Engineer: The binder covers a stretch of strands and adjoining loops, rich in aromatic side chains, on bacterial S-adenosylmethionine decarboxylase.

The target sequence is: MNSIQTQLDPKASMNQTAPWGQSVAIDCYRCDIARITDADQIKDFTAQLIELIDMKAFGPCHVVHFGEEPRVEGFSMFQLIETSCISAHFANQTAAAYIDIFSCKAFDAATAADFCQTFFKAEAVNVQALTRR

The starting design, a 94-residue minibinder, is: MSPEELFKELFNSQFFFALDRGDVSPEDFRERFEAYKEFKKKVRESYREGKISDEEYQEYRLFLEAVKEKMLMFLEKNGEEDYLSEEDFAALLQ

The predicted pose of the binder on its target:
Amino acid sequence: MNSIQTQLDPKASMNQTAPWGQSVAIDCYRCDIARITDADQIKDFTAQLIELIDMKAFGPCHVVHFGEEPRVEGFSMFQLIETSCISAHFANQTAAAYIDIFSCKAFDAATAADFCQTFFKAEAVNVQALTRR
Amino acid sequence: MSPEELFKELFNSQFFFALDRGDVSPEDFRERFEAYKEFKKKVRESYREGKISDEEYQEYRLFLEAVKEKMLMFLEKNGEEDYLSEEDFAALLQ
Repeated sequence: MNSIQTQLDPKASMNQTAPWGQSVAIDCYRCDIARITDADQIKDFTAQLIELIDMKAFGPCHVVHFGEEPRVEGFSMFQLIETSCISAHFANQTAAAYIDIFSCKAFDAATAADFCQTFFKAEAVNVQALTRR
Repeated sequence: MSPEELFKELFNSQFFFALDRGDVSPEDFRERFEAYKEFKKKVRESYREGKISDEEYQEYRLFLEAVKEKMLMFLEKNGEEDYLSEEDFAALLQ
């Protein structure tokens, strides 16, 4: 490795290293409509998810009922956490939940996905995990 | 662009990741602050035009306060003078 990069230099004040992060998309299909249409259930889900993956909430769990037309109608959720954020969109017409977890602190994606499936009683789940550099 | 679209663009996880790591350049911070201002303006306009309810408006305001707090925490640790002009910093405090 060579000296061109290794020798840090008078600009040693530049940031070294890129910490990694993790982004996980959890898509839940054919969920229990009663749970995805209840803002209090969504807030409870979010609090339990945060505890499960050993994170800490930062600020309120923001849940907004979106859309007046049936095609787009459903709740959206966004929750800041100390290590980034969690978001979700709930589509009432298709009974689907689209949950995104991004954190610079590691967490177990399979554990999170199993919880999402159980909480929303989803018949099927798709999980995609991405390591951020 | 709708408030939801701006919300998703402004508040993607990459920004909050960088803030929480303390790894935001002045240029990147300024760009995201402009997006924050644009979103705040869009929410106000949408509410005034009757396109979002009182309850939706309050939820957006509570969320915006949490975003403001994260940006202020970053600036306190890193020196707001290096990131924002006096005018912009005053606008953030609003």

Analyst: Binder helices 1 and 4 lie across target F58, H62, F66, F78 and L80, while helix 2 reaches target W20 and F102. Every structure and outcome we discuss is a computed prediction, and none is a laboratory measurement.

Engineer: Each trial starts from the incumbent, the best design so far. The first is E59D in helix 4, where the glutamate rests against target H62 and hydrogen bonds to it. What happens?

Analyst: The prediction is level, so the starting design stays. D59 only grazes target K43 and H62, while binder S13 gains a hydrogen bond to target S87. Either the bonds to H62 are worth little or shifts elsewhere compensate.

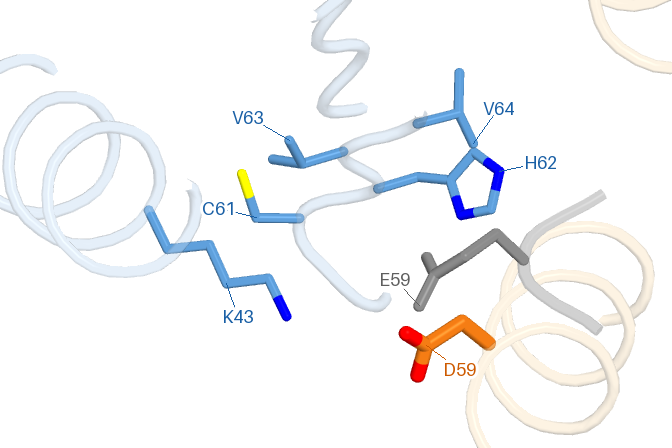
E59D near target K43 and H62, with the old side chain gray, the new one orange and target residues blue. Dashes in these pictures mark polar contacts in a single prediction; a bond that most other predictions lack is treated as absent in the text.

Engineer: What about E59S, replacing that same partner of target H62?

Analyst: The modelled interaction gets much weaker, and the binder has no reliable placement. Since aspartate is tolerated, the negative charge may be what matters, perhaps because target K43 is nearby.

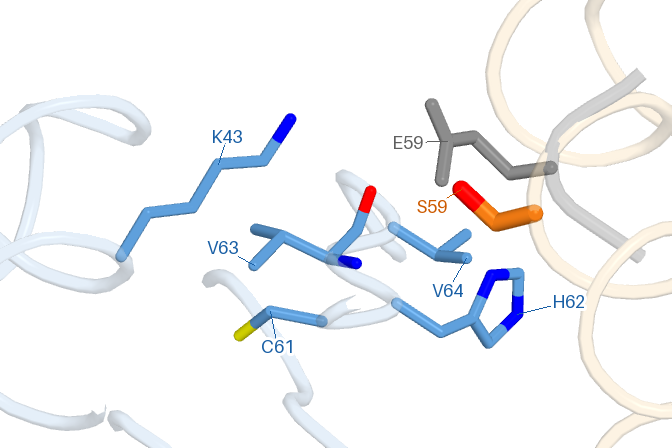
E59S overlaid on the earlier pose, near target K43 and H62.

Engineer: Next come F7Y and E69D. F7 in helix 1 touches target H62 and F78, and E69 in helix 4 leans on target F58.

Analyst: The pair comes out behind in the prediction, with no trustworthy pose. The added hydroxyl may suit the aromatic patch poorly, or aspartate may be too short to reach F58, but the effects cannot be separated.

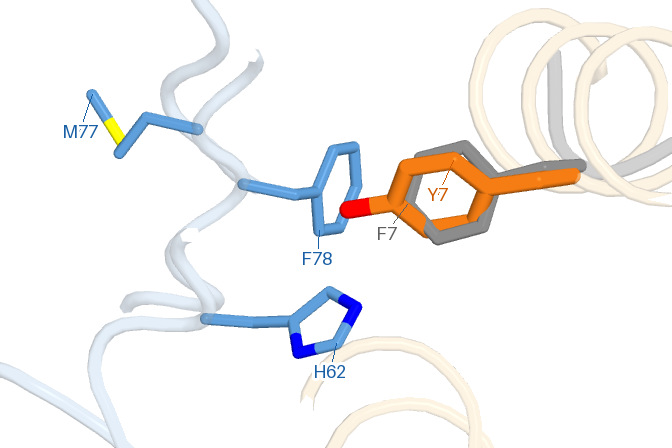
F7Y overlaid on the earlier pose, near target H62 and F78.

Engineer: And E59D with L62F? E59 bonds to target H62, and L62, also in helix 4, sits against target P60.

Analyst: The modelled interaction gets weaker, and the placement is uncertain. E59D alone is neutral, so suspicion falls on the phenylalanine, which may be too bulky beside that proline.

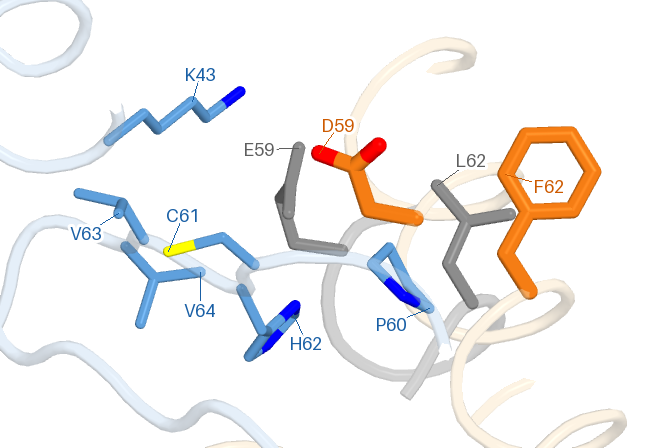
E59D and L62F with target K43, P60 and H62.

Engineer: In helix 1, take E4R with F7E. E4 touches target F66, and F7 touches target H62 and F78.

Analyst: The prediction is essentially unchanged, and neither replacement is kept. R4 still meets F66, E7 hydrogen bonds to H62, and binder F63 loses target L80. The ring at position 7 seems dispensable, at least in this pairing.

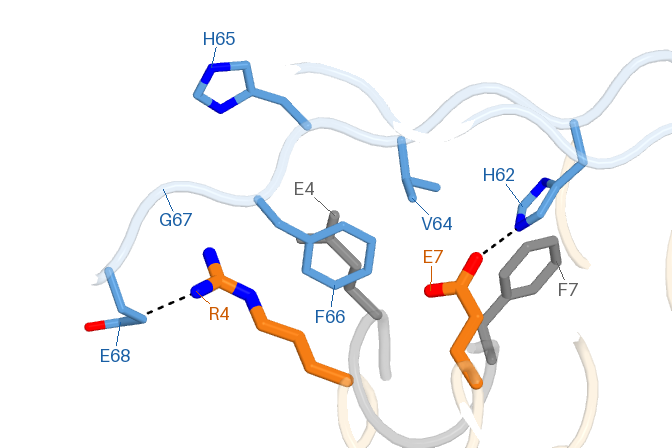
F7E and E4R near target H62 and F66, with the old binder overlaid on the new pose.

Engineer: How do L62M and E69D fare? The old residues contact target P60 and F58, respectively.

Analyst: They fall behind in the prediction, leaving no dependable contacts to inspect. E69D now appears in two losing pairs, which hints that length matters there, though the flexible methionine could also be responsible.

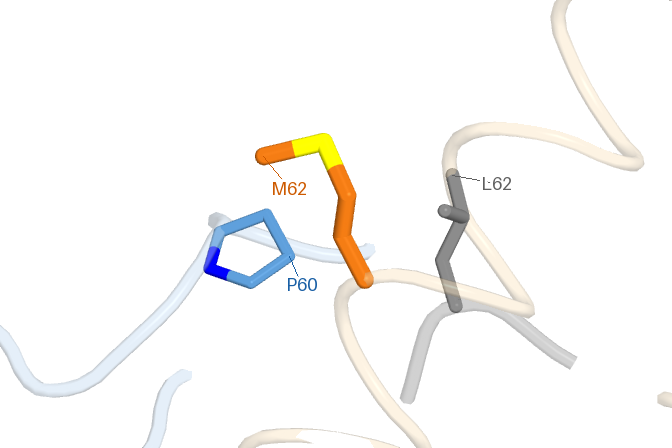
L62M beside target P60.

Engineer: In helix 2 we have S13G with F17M. S13 touches target F102, while F17 lies against target W20, G21, F102, C104 and R132.

Analyst: The modelled interaction gets stronger, making this the incumbent. G13 only brushes target C85 and F102, while M17 settles against target W20, S84, F102 and S103. Binder A18 and R21 also gain contact with W20. A flexible chain and a smaller neighbor may let the helix seat better, though neither replacement earns the credit alone.

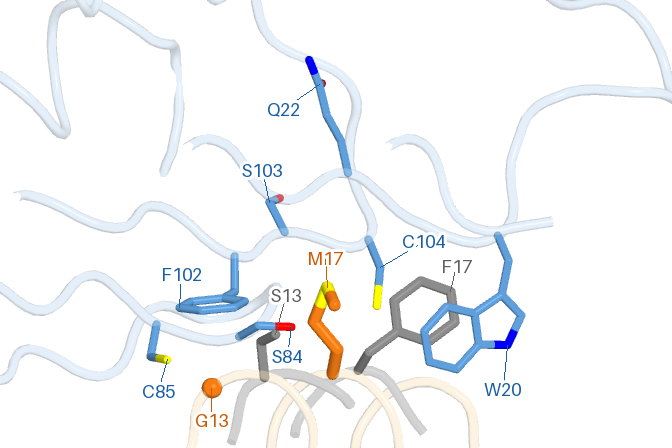
F17M and S13G with target W20, S84, C85 and F102.

Engineer: From there, what about M17F with Y60L? M17 has those contacts around target W20, and Y60 in helix 4 covers target H62 and V64.

Analyst: That comes out far behind in the prediction. F17 touches target G21, S84, S103, C104 and R132 but misses W20 and F102, and binder A18 loses W20 too. L60 scarcely reaches H62. Lost packing at either site could explain it.

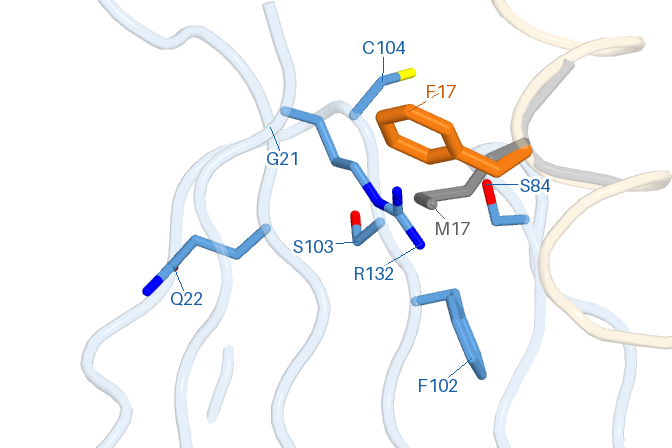
M17F with target G21, F102, C104 and R132.

Engineer: Next is E4R with F63Y. Here E4 touches target F66 and bonds to the backbone of target G67. F63, in helix 4, rests on target H62 and L80.

Analyst: The modelled interaction gets far weaker, with no convincing pose. Burying a hydroxyl near L80 could be costly, but the arginine may contribute as well.

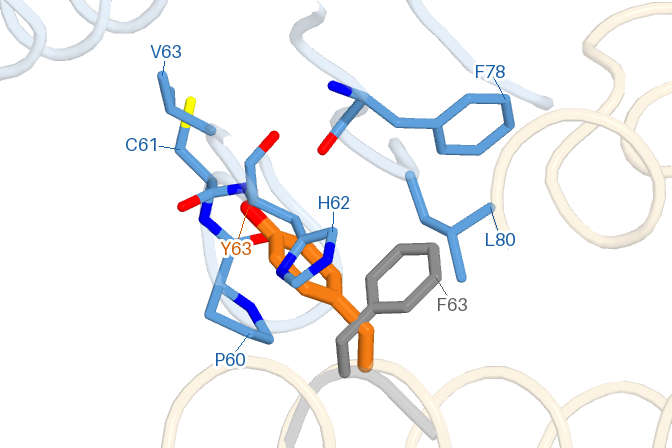
F63Y overlaid on the earlier pose, near target H62, F78 and L80.

Engineer: What does K8M do alone? That helix 1 lysine lies against target F66.

Analyst: It comes out ahead in the prediction and joins S13G and F17M in the incumbent. M8 meets target F78, although binder F7, F11 and A18 lose contact with target H62, F78 and W20, respectively. An uncharged, greasy chain probably suits this aromatic patch better than lysine.

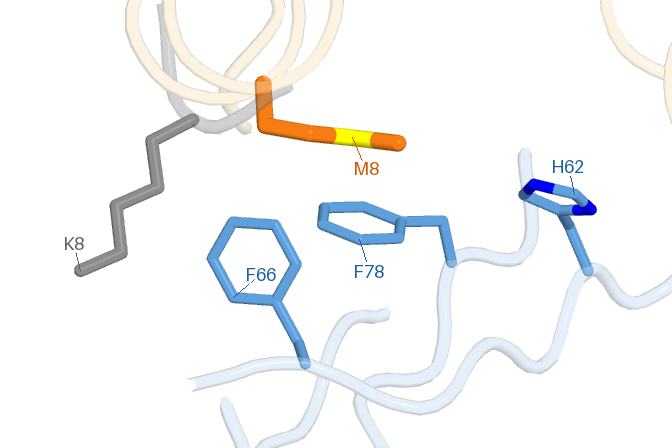
K8M with target H62, F66 and F78.

Engineer: Then E5N with L62F. E5 in helix 1 touches target F66, and L62 still touches target P60.

Analyst: The variant lands far behind in the prediction. N5 hardly reaches F66, binder F62 stays on P60, and binder D20 loses a hydrogen bond to target S84. This second loss involving L62F suggests the ring disturbs the fit, though E5N is not cleared.

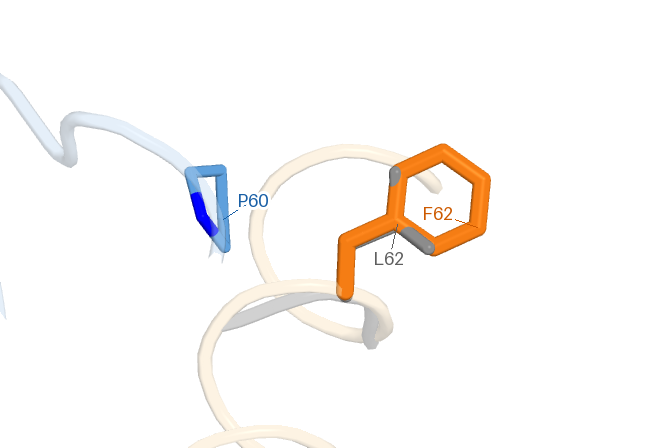
L62F beside target P60.

Engineer: And E4R by itself? In this incumbent, E4 only skims target V64.

Analyst: The modelled interaction gets weaker. R4 touches target F66 and hydrogen bonds to target S76 and H89, and binder F7 gains aromatic contacts. However, binder F16 leaves target C85, L62 leaves target P60, and D20 loses a bond to target S84. Gains at helix 1 seem to come at the expense of the other helices.

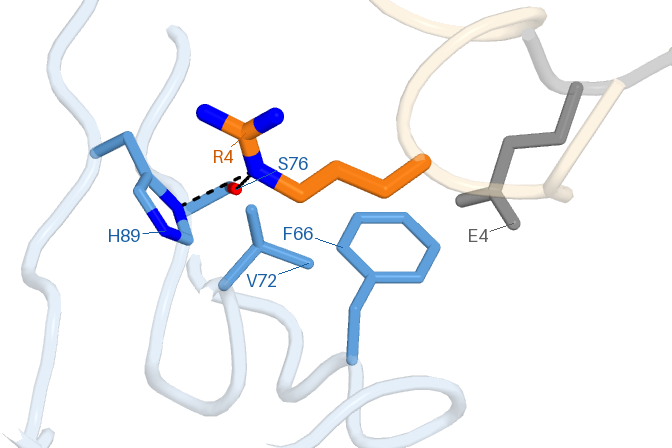
E4R near target F66, S76 and H89, with the old binder overlaid on the new pose.

Engineer: Consider M8E with K70E. M8 sits on target F78. K70 in helix 4 lies along target F58 and bonds to the backbone of target I81 and E82.

Analyst: The prediction puts this far behind, without a credible pose. Glutamate cannot donate lysine's hydrogen bonds to backbone carbonyls, and position 8 brings a charge to the aromatic patch. Either could do the damage.

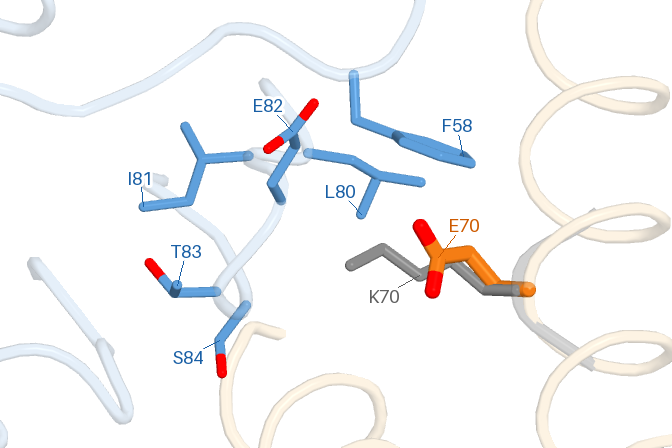
K70E overlaid on the earlier pose, near target F58, I81 and E82.

Engineer: What of M8L with M17D? These methionines currently touch target F78 and F102, respectively.

Analyst: The modelled interaction becomes much weaker, and the binder's position is unresolved. Leucine is a conservative replacement, so the likelier cause is a short, charged aspartate against F102, although this trial does not isolate it.

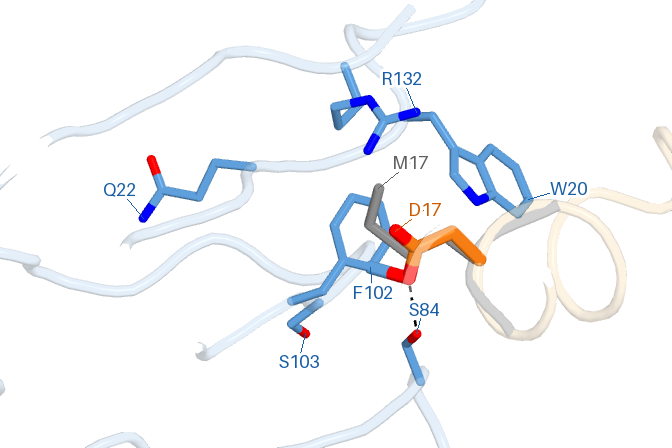
M17D with target W20, S84 and F102.

Engineer: Now Q14D with F16A, both in helix 2. Q14 touches target F102, and F16 contacts target L80, S84 and C85.

Analyst: The pair comes out ahead in the prediction, and both are carried forward. D14 forms a salt bridge with target R132, and A16 keeps contact with C85. Binder E4 gains a hydrogen bond to target H62, and binder F11 regains target F78. The charge pair, the reduced bulk or both may be helping.

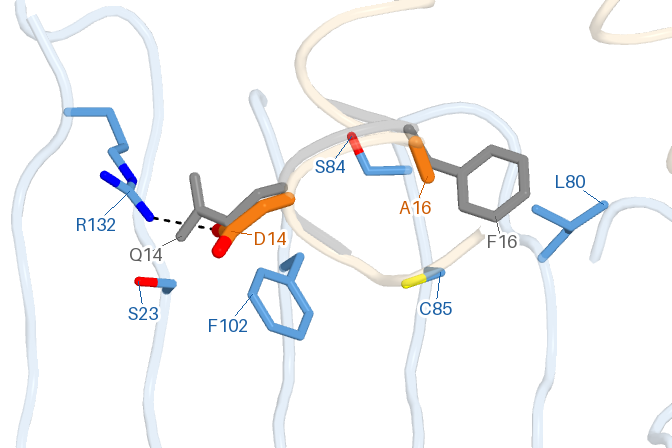
F16A and Q14D with target L80, C85, F102 and R132.

Engineer: How about D20S with E69Q? D20 in helix 2 touches target W20 and bonds to both the backbone and side chain of target S84. E69 rests on target F58.

Analyst: The modelled interaction gets far weaker, with no reliable pose, so the incumbent stands. Serine probably cannot reproduce the carboxylate's bonds to S84, but removing the charge at position 69 may also matter.

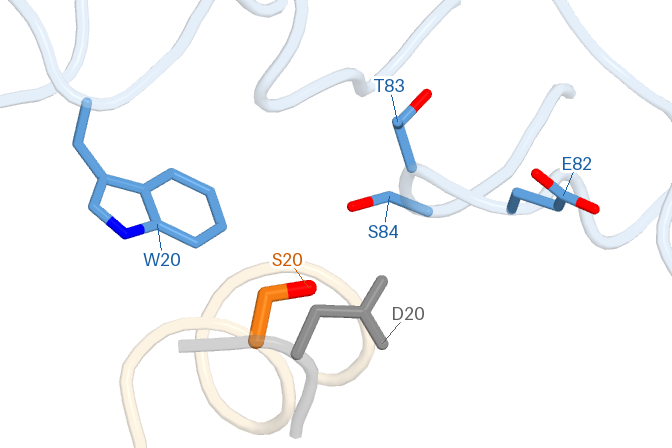
D20S overlaid on the earlier pose, near target W20 and S84.

Engineer: Which design is best overall?

Analyst: The one carrying K8M, S13G, Q14D, F16A and F17M. It comes out far ahead of the start in the prediction, with a confidently modelled interface.

Its sequence is: MSPEELFMELFNGDFAMALDRGDVSPEDFRERFEAYKEFKKKVRESYREGKISDEEYQEYRLFLEAVKEKMLMFLEKNGEEDYLSEEDFAALLQ

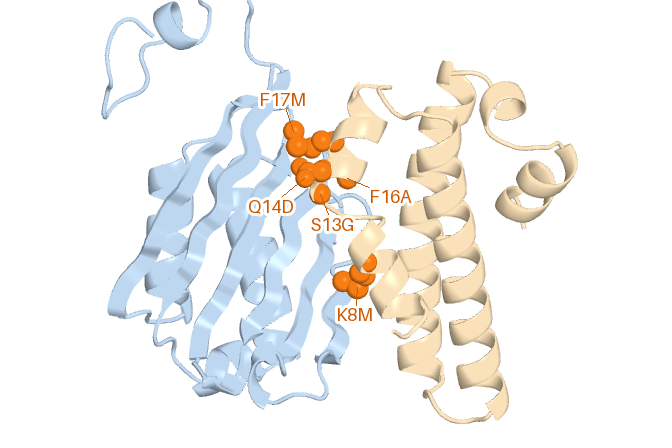
The final complex, with the target pale blue, the binder pale orange and side chains that differ from the start as orange spheres.

Engineer: So what does this target want from a binder?

Analyst: The predictions favor flexible hydrophobic chains on its aromatic patches: binder M8 against target F66 and F78, and binder M17 against target W20 and F102. In helix 2 they favor small residues at 13 and 16, an aspartate at 14 facing target R132, and D20 bonded to target S84, though all the helix 2 evidence comes from paired replacements.

In helix 4 they favor an acid at 59, which in the final model forms a salt bridge with target K43. They also favor keeping binder L62 on target P60, binder Y60 and F63 on target H62, and binder E69 and K70 along target F58, with the lysine bonding to the backbone of target I81 and E82.

The clearest things to avoid are serine at 59 and arginine alone at 4. Paired trials also caution against acids at 8, 17 or 70, a ring at 62, tyrosine at 63 and aspartate at 69. New contacts at one position may not strengthen the modelled interaction if the rest of the binder loses its fit.